# Mutational analysis of a nanobody designed against a UPF0033 domain

The target is a UPF0033 domain-containing protein from Alphaproteobacteria.

Target sequence: MQQIDVTGLKAPLPILKIRRALSAMAHDDVLMVVADDPDLVMVLPAFCEQAGHRLIMARQNGPCFYFELARGGATQKNTPHAFLQHAS

Starting nanobody, numbered sequentially rather than by an antibody scheme: EVQLVESGGGLVQAGGSLRLSCAASGFTGIPDRYGWYRQAPGKQRVVVASISSDGRTRYSNSVKGRFTISRDNAKNTVYLQMNSLKPEDTAVYYCAKIVWRRPDSGLELKFYWGQGTQVTVSS

Computed backbone of the complex, before any changes:
Amino acid sequence: MQQIDVTGLKAPLPILKIRRALSAMAHDDVLMVVADDPDLVMVLPAFCEQAGHRLIMARQNGPCFYFELARGGATQKNTPHAFLQHAS
Amino acid sequence: EVQLVESGGGLVQAGGSLRLSCAASGFTGIPDRYGWYRQAPGKQRVVVASISSDGRTRYSNSVKGRFTISRDNAKNTVYLQMNSLKPEDTAVYYCAKIVWRRPDSGLELKFYWGQGTQVTVSS
Repeated sequence: MQQIDVTGLKAPLPILKIRRALSAMAHDDVLMVVADDPDLVMVLPAFCEQAGHRLIMARQNGPCFYFELARGGATQKNTPHAFLQHAS
Repeated sequence: EVQLVESGGGLVQAGGSLRLSCAASGFTGIPDRYGWYRQAPGKQRVVVASISSDGRTRYSNSVKGRFTISRDNAKNTVYLQMNSLKPEDTAVYYCAKIVWRRPDSGLELKFYWGQGTQVTVSS
């Protein structure tokens, strides 16, 4: 399990660093992310859906958010994933 | 069983207004957070607006001053008032809800999505 710390960063930097970290990982490897930008809570699920990654877990402790993301797909492609669990 | 149902989309002329609604069922209690997302053809799904359980709102720069998110906790419904619409606002709009849960070992977040509603803004 790899970990990155994007606390203190504002959009768009957290998502760019997460994308870069995931692109360097093997399929099904897990990335742990520590963040303090509440906007990432809203952005990250859409990013994972679009990029084909899985948001395994999200937790909050005080001002910090902790995410576990599983690397999907062999490469990040520009293929839209229509919806998460309850979309058609 | 958690479901989100969007409504209020449609065809509107540039400069016009629409109000989207998202009714949540199967949810209990607060805290939670709602968001409106949109996805234009061939583009990524992006956050448009969000509202937390305490009423704090956030907006993307492209919609600030034109869109207003609000919530009615008694009806478990979130709204997006869209004013001064532009052709570039054309997209499928999705409602999302984030629910905080307290399992034995921490505060976990669960994400739920609606099916989307089409908004088309003509020139």

All structures are computer models, and every effect on binding is predicted from them, not measured.

## 1. Positions 33, 50, 108 and 109

The first variant has asparagine in place of Arg33, lysine in place of Ser50, arginine in place of Glu108 and phenylalanine in place of Leu109. Originally, Arg33 and Ser50 rest against target Met42, and Glu108 grazes target Ala58 and Arg59. Leu109 lies along target Ala58 to Gln60, with a backbone hydrogen bond to Ala58.

The mutations are predicted to destabilize the complex greatly, and no reliable pose emerges. Repulsion between the new Arg108 and target Arg59 may contribute.

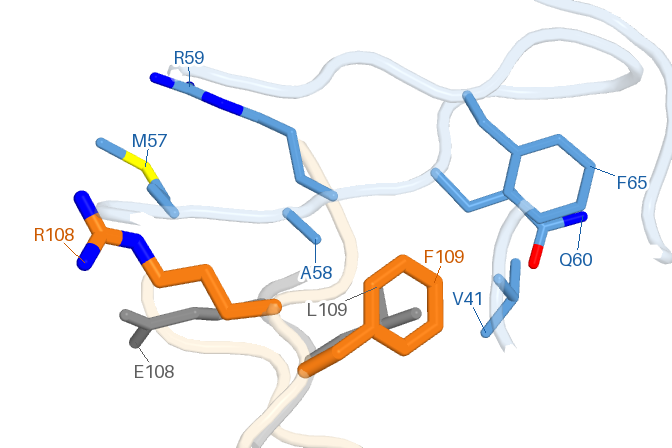
Phenylalanine in place of Leu109 and arginine in place of Glu108 (old side chains gray, new orange), near target Ala58, Arg59 and Gln60 (blue). These views use one predicted model apiece and draw its polar contacts as dashes; the text follows the consensus of the predictions, so the two can differ.

## 2. Positions 35, 100 and 109

This variant puts tryptophan in place of Gly35, which skims target Met42, and glycine in place of both Leu109 and Trp100, a hydrogen-bond partner of target Gln60. It is expected to be a much weaker binder and cannot be placed with confidence. The glycines plausibly remove contact surface and loosen the CDR3 loop.

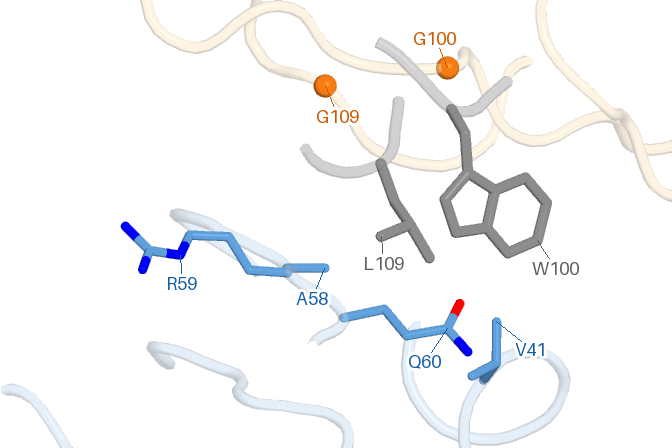
Glycines at 100 and 109, overlaid on the earlier pose, with target Val41 and Gln60.

## 3. Positions 34, 50, 58 and 109

Isoleucine stands in place of Tyr34, tryptophan in place of Ser50, asparagine in place of Arg58 and phenylalanine in place of Leu109. Tyr34 brushes target Met42, while Arg58 forms a salt bridge with target Asp39. A large destabilization is predicted, with no dependable pose. Tryptophan may be too bulky beside target Met42.

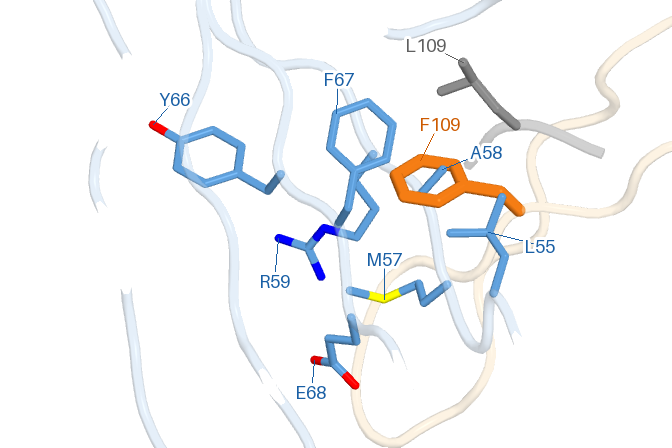
Phenylalanine at 109, overlaid on the earlier pose, with target Met57, Ala58 and Arg59.

## 4. Position 107

The only mutation is aspartate in place of Leu107, whose backbone hydrogen-bonds to that of target Gln60. Predicted binding is essentially unchanged, so the starting design remains the running best. The bond survives a shift in pose, as might be expected of a contact that uses no side-chain atoms.

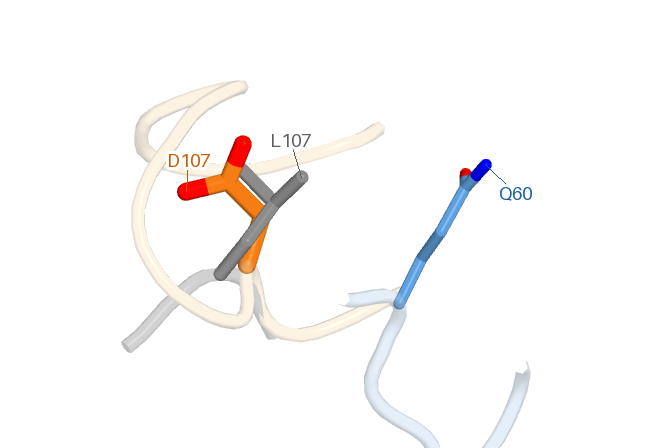
Aspartate in place of Leu107, beside target Gln60.

## 5. Positions 35, 58 and 111

The variant carries serine in place of Gly35, leucine in place of Arg58 and leucine in place of Phe111, whose ring covers target Val41, Pro45, Leu55 and Ala58. A much weaker binder is expected, and its placement is uncertain. Leu111 may fill this hydrophobic patch less well than a ring, although its effect is not isolated.

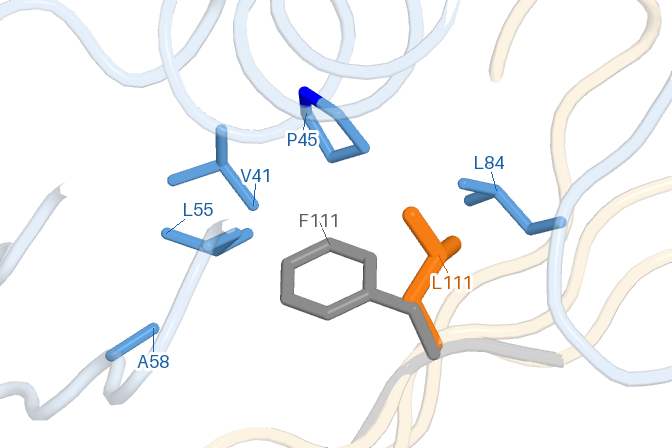
Leucine at 111, overlaid on the earlier pose, with target Val41, Pro45 and Leu55.

## 6. Positions 33, 58 and 109

Valine in place of Arg33, histidine in place of Arg58 and tryptophan in place of Leu109 alter residues that meet target Met42, Asp39 and Ala58 to Gln60, respectively. Together they are predicted to destabilize the complex severely. No trustworthy structure shows why, but tryptophan could crowd the backbone pairing at 109.

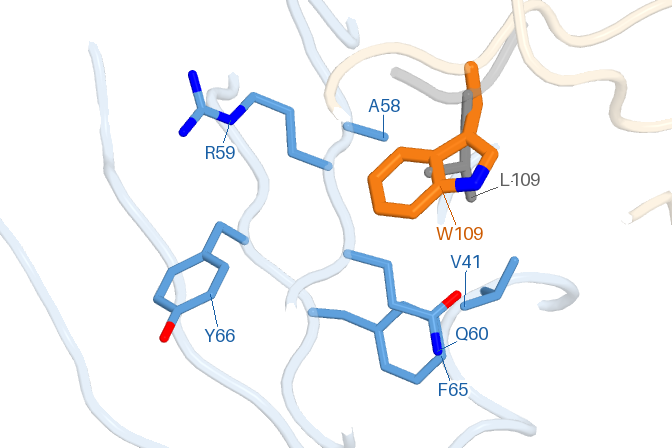
Tryptophan at 109, overlaid on the earlier pose, with target Ala58, Arg59 and Phe65.

## 7. Positions 35, 98, 107 and 109

Here arginine appears in place of Gly35, valine in place of Ile98, tyrosine in place of Leu107 and glutamate in place of Leu109. Ile98 contacts target Met42, and both leucines pair with the target strand. The variant is expected to be a far weaker binder and finds no convincing pose. Burying new charges at 35 and 109 against nonpolar surface is a possible cost.

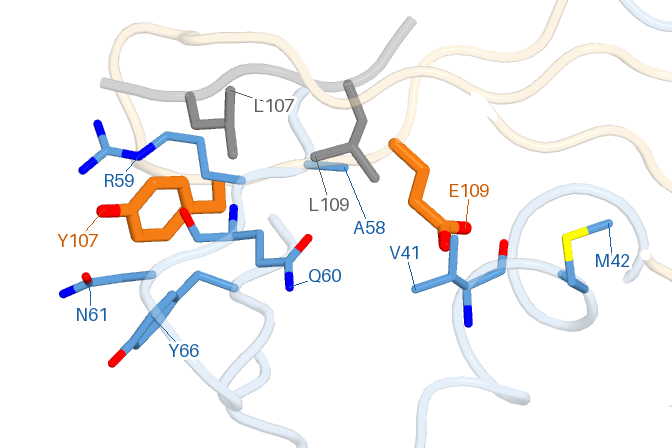
Glutamate at 109 and tyrosine at 107, overlaid on the earlier pose, with target Ala58 to Asn61.

## 8. Positions 107, 108 and 111

CDR3 receives glutamate in place of Leu107, aspartate in place of Glu108 and tyrosine in place of Phe111. The first two positions run beside target Ala58 to Gln60, and Phe111 occupies the hydrophobic patch. This variant is expected to be a much stronger binder and becomes the running best.

Tyr111 stays against target Val41, Pro45 and Leu55 and adds a hydrogen bond to the Val41 backbone. Glu107 retains the backbone bond to target Gln60, and Asp108 forms a salt bridge with target Arg59. The pose shifts, and binder Arg45 gains a salt bridge to target Glu49. Tyrosine plausibly suits the patch by offering a hydroxyl to the backbone without giving up the ring, but the mutations are not tested separately.

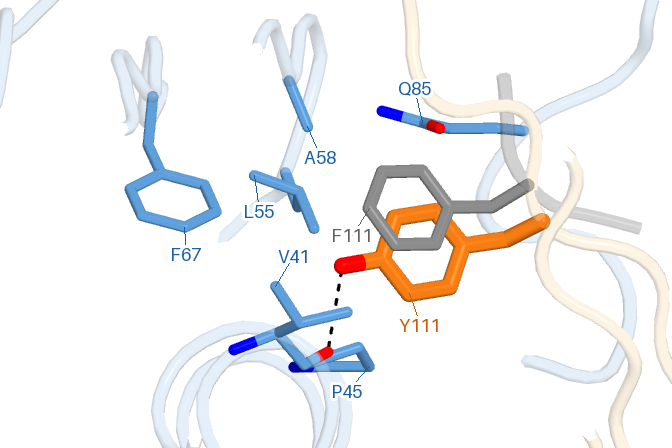
Tyrosine in place of Phe111, among target Val41, Pro45 and Leu55.

## 9. Position 108

Glutamate in place of Asp108, the partner of target Arg59, restores the original residue. The mutation is predicted to stabilize the complex and joins Glu107 and Tyr111 in the running best. Glu108 gives up the salt bridge and lies against target Met57. Its extra methylene may provide packing that is worth more than an ion pair competing with water.

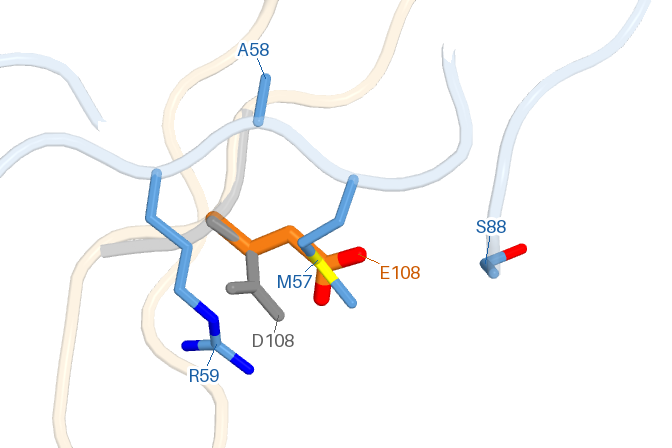
Glutamate in place of Asp108, near target Met57 and Arg59.

## 10. Position 58

Serine is placed in CDR2 in place of Arg58, which pairs with target Asp39. The predicted stability of the complex hardly moves, and the mutation is not kept. Ser58 makes no persistent target contact, suggesting that this salt bridge contributes little.

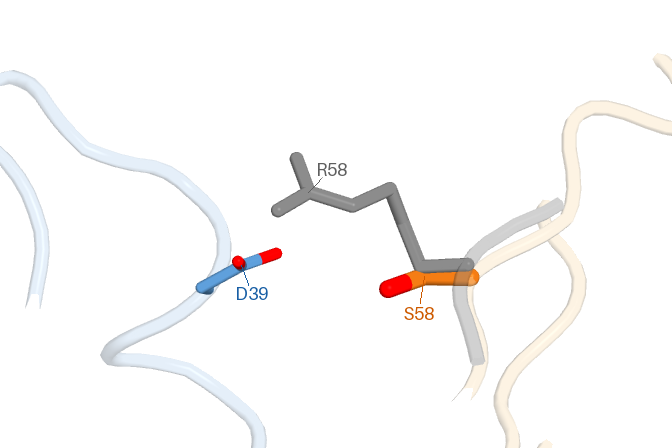
Serine in place of Arg58, with target Asp39.

## 11. Positions 33, 34 and 111

The mutations are glycine in place of Arg33, phenylalanine in place of Tyr34 and phenylalanine in place of Tyr111. In the running best, Arg33 and Tyr111 hydrogen-bond to the backbones of target Pro38 and Val41, respectively. A far weaker binder is expected, without a well-defined pose. Loss of the Tyr111 hydroxyl may matter, as may a more flexible CDR1.

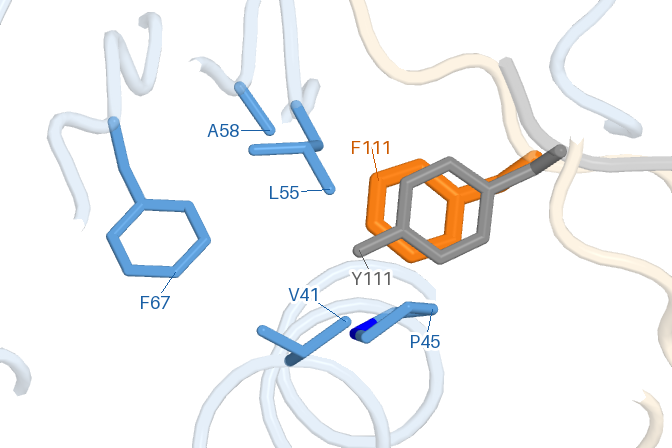
Phenylalanine in place of Tyr111, among target Val41, Pro45 and Leu55.

## 12. Positions 35, 50, 103 and 111

This variant has leucine in place of Gly35, threonine in place of Ser50, glycine in place of Pro103 and histidine in place of Tyr111. Gly35 and Ser50 border target Met42, and Pro103 lightly touches target Arg59. The set is predicted to destabilize the complex sharply, leaving the pose unresolved. Crowding around target Met42 and a smaller, more polar ring at 111 are both possible causes.

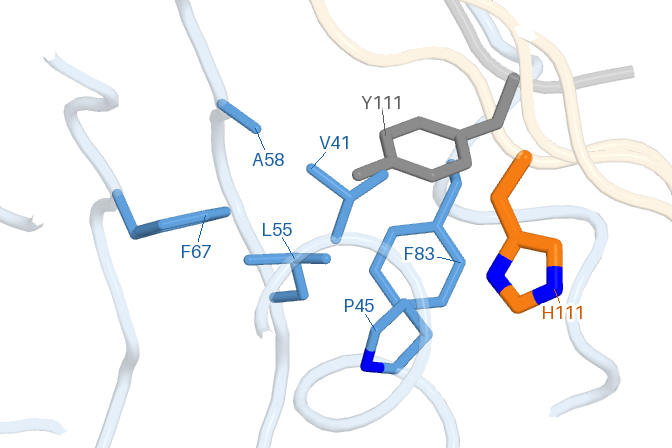
Histidine in place of Tyr111, among target Val41, Pro45 and Leu55.

## 13. Positions 33, 107 and 109

Lysine goes in place of Arg33, serine in place of Glu107 and tyrosine in place of Leu109, which now touches target Val41 as well as the strand. The result is expected to be a much weaker binder.

Tyr109 reaches target Phe65 and hydrogen-bonds to target Gln60, and the backbone pairing holds. However, Lys33 lacks the bond to target Pro38, and the pose shifts. Binder Arg45, Val47 and Ser50 lose their interactions with target Glu49, Val43 and Met42, respectively. These losses appear to outweigh the local gains.

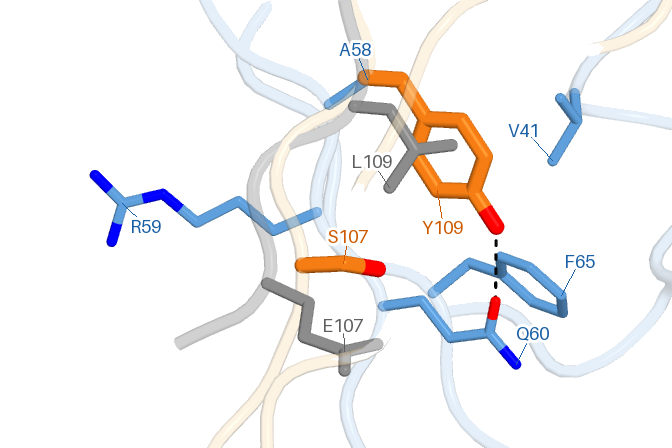
Tyrosine at 109 and serine at 107, with target Val41, Gln60 and Phe65.

## 14. Position 33

Methionine is introduced in place of Arg33, which bonds to target Pro38 and leans on target Met42. The variant is expected to bind about as well as the running best, which is retained. Met33 keeps the Met42 contact but not the hydrogen bond, and binder Ile98 loses its own Met42 contact. Arginine's charge and hydrogen bond therefore seem dispensable.

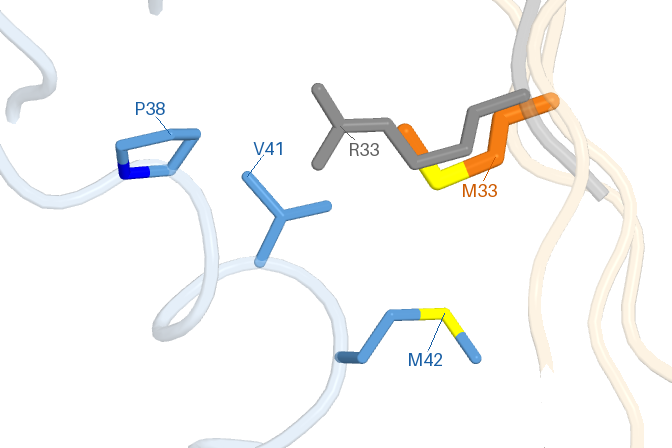
Methionine in place of Arg33, near target Pro38, Val41 and Met42.

## 15. Positions 58, 109 and 111

Lysine in place of Arg58, tyrosine in place of Leu109 and threonine in place of Tyr111 change the residues facing the target's Asp39, strand and hydrophobic patch. The complex is predicted to be greatly destabilized, and no credible pose is found. Threonine is probably too short to reproduce the contacts of Tyr111, and a ring at 109 may add to the cost.

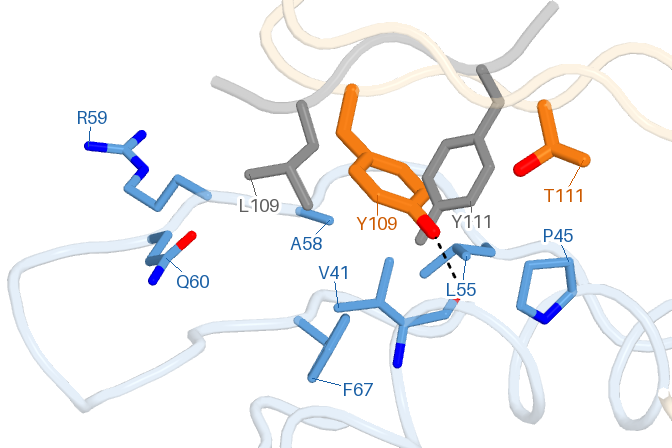
Tyrosine at 109 and threonine at 111, with target Val41, Pro45 and Ala58.

## 16. Positions 33, 35, 100 and 109

The variant combines valine in place of Arg33, tyrosine in place of Gly35, leucine in place of Trp100 and phenylalanine in place of Leu109. The first two original residues adjoin target Met42, and the others contact target Gln60. It is expected to be a weaker binder.

The nanobody adopts a different pose, with Val33 barely engaged and Tyr35 hydrogen-bonded to the backbone of target Val41. Leu100 meets target Val41, Ala58 and Phe65, while Phe109 moves to target Leu55 through Ala58 and loses its backbone bond. The new packing apparently does not make up for the disrupted strand pairing.

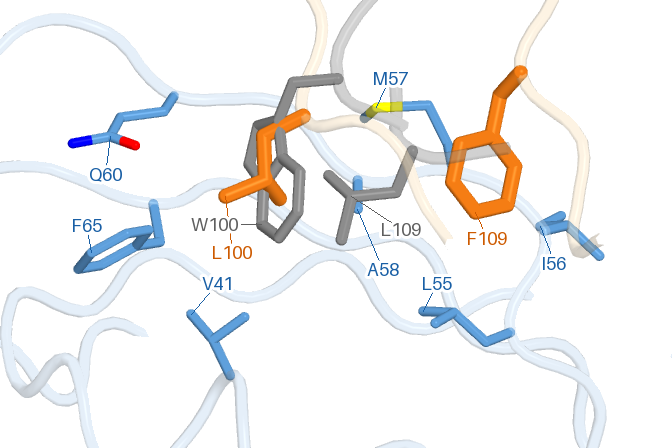
Phenylalanine at 109 and leucine at 100, with the old binder overlaid on the new pose, near target Val41, Leu55 and Ala58.

## 17. Positions 50, 106 and 107

Methionine is used in place of Ser50, glutamine in place of Gly106 and alanine in place of Glu107. The old residues touch target Met42, Arg59 (faintly) and Gln60, respectively. These mutations are predicted to destabilize the complex. Met50 and Ala107 preserve their contacts, and Gln106 only skims the target. The pose shifts, however, separating binder Leu109 from target Gln60 and binder Trp113 from target Leu84, which may explain the decline.

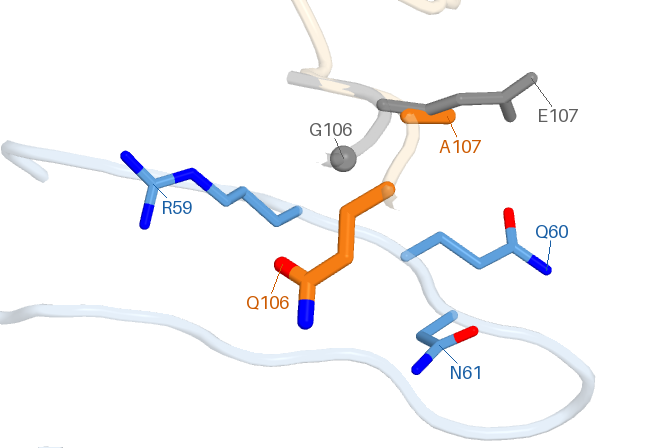
Alanine at 107 and glutamine at 106, beside target Arg59, Gln60 and Asn61.

## 18. Positions 98, 103 and 108

Alanine stands in place of both Ile98 and Pro103, with aspartate in place of Glu108. Ile98 sits against target Val41 and Met42, and Glu108 against target Met57. A much weaker binder is expected.

Ala98 scarcely reaches the target, and Asp108 again pairs with target Arg59, the less favorable arrangement in the earlier direct comparison. Binder Val47, Leu109 and Trp113 also lose some packing. A gap left at 98 probably compounds the cost of aspartate.

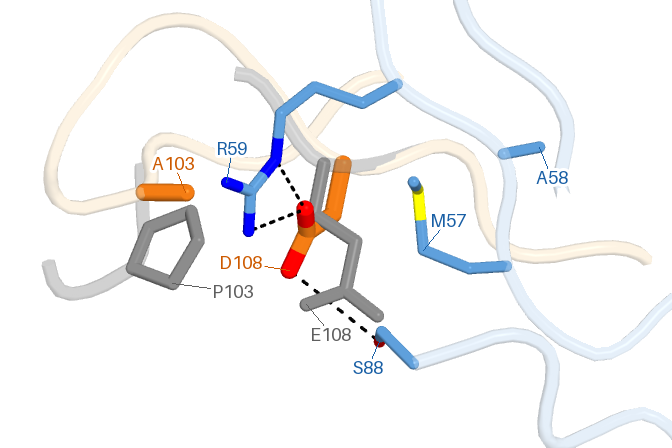
Aspartate at 108 and alanine at 103, near target Met57 and Arg59.

## 19. Positions 34, 58, 103 and 109

This variant has tryptophan in place of Tyr34, serine in place of Arg58, glycine in place of Pro103 and isoleucine in place of Leu109. Tyr34 and Pro103 make only glancing contacts, Arg58 pairs with target Asp39, and Leu109 spans target Val41 and the strand. The combination is predicted to stabilize the complex and becomes the running best.

Ile109 keeps the backbone bond to target Ala58 and trades contact with target Gln60 for Phe65, while binder Trp100 gains packing against target Val41. The other new residues have no lasting target contact. Isoleucine's β-branched shape favors an extended backbone and may suit the pairing, although indirect effects of the other mutations cannot be excluded.

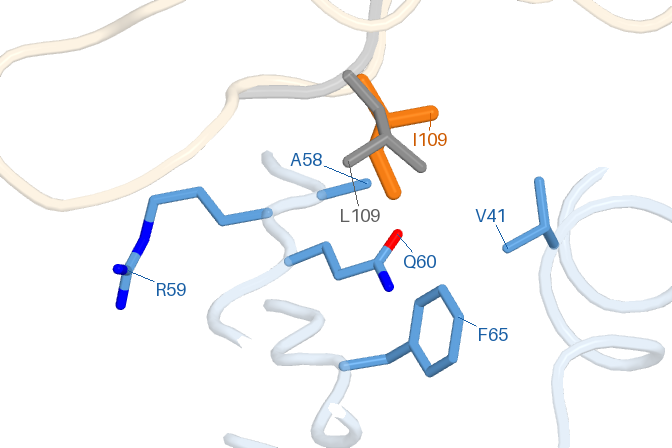
Isoleucine in place of Leu109, with target Val41, Ala58 and Phe65.

## The final design and what the target favors

Variant 19 is the best design overall and is expected to be a much stronger binder than the starting nanobody. It carries Trp34, Ser58, Gly103, Glu107, Ile109 and Tyr111, and its interface is modelled with confidence.

Final sequence: EVQLVESGGGLVQAGGSLRLSCAASGFTGIPDRWGWYRQAPGKQRVVVASISSDGRTSYSNSVKGRFTISRDNAKNTVYLQMNSLKPEDTAVYYCAKIVWRRGDSGEEIKYYWGQGTQVTVSS

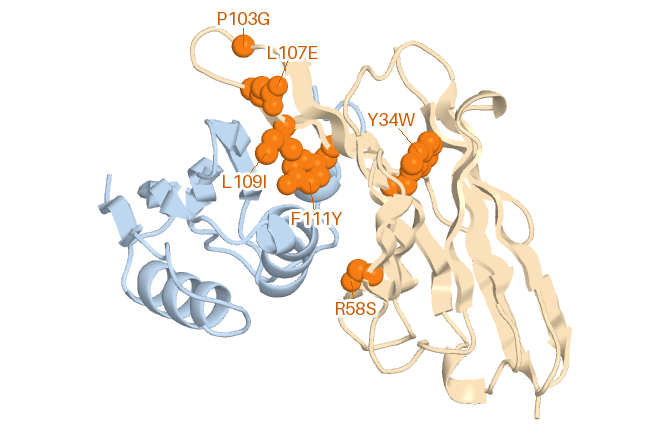
The final complex, with the target pale blue, the binder pale orange and side chains that differ from the start as orange spheres.

The predictions favor a CDR3 that pairs with the target strand, through the backbones of binder positions 107 and 109, while covering the adjacent hydrophobic surface. They prefer tyrosine at 111, for both its ring and its bond to target Val41, and a medium aliphatic residue such as isoleucine at 109. At 108, glutamate against target Met57 does better than aspartate paired with target Arg59.

Binder Arg33, Tyr37, Val47, Ser50 and Ile98 surround target Met42, and Trp100 and Trp113 extend the packing to target Val41, Pro45 and Phe83. Positive charge appears unnecessary at binder positions 33 and 58, which tolerate methionine and serine, respectively.

The predictions disfavor aromatic residues, glycine or glutamate at 109, smaller residues at 98, 100 or 111, and larger ones at 35 or 50. Those mutations appear only in combinations, so each is a caution rather than an established individual effect.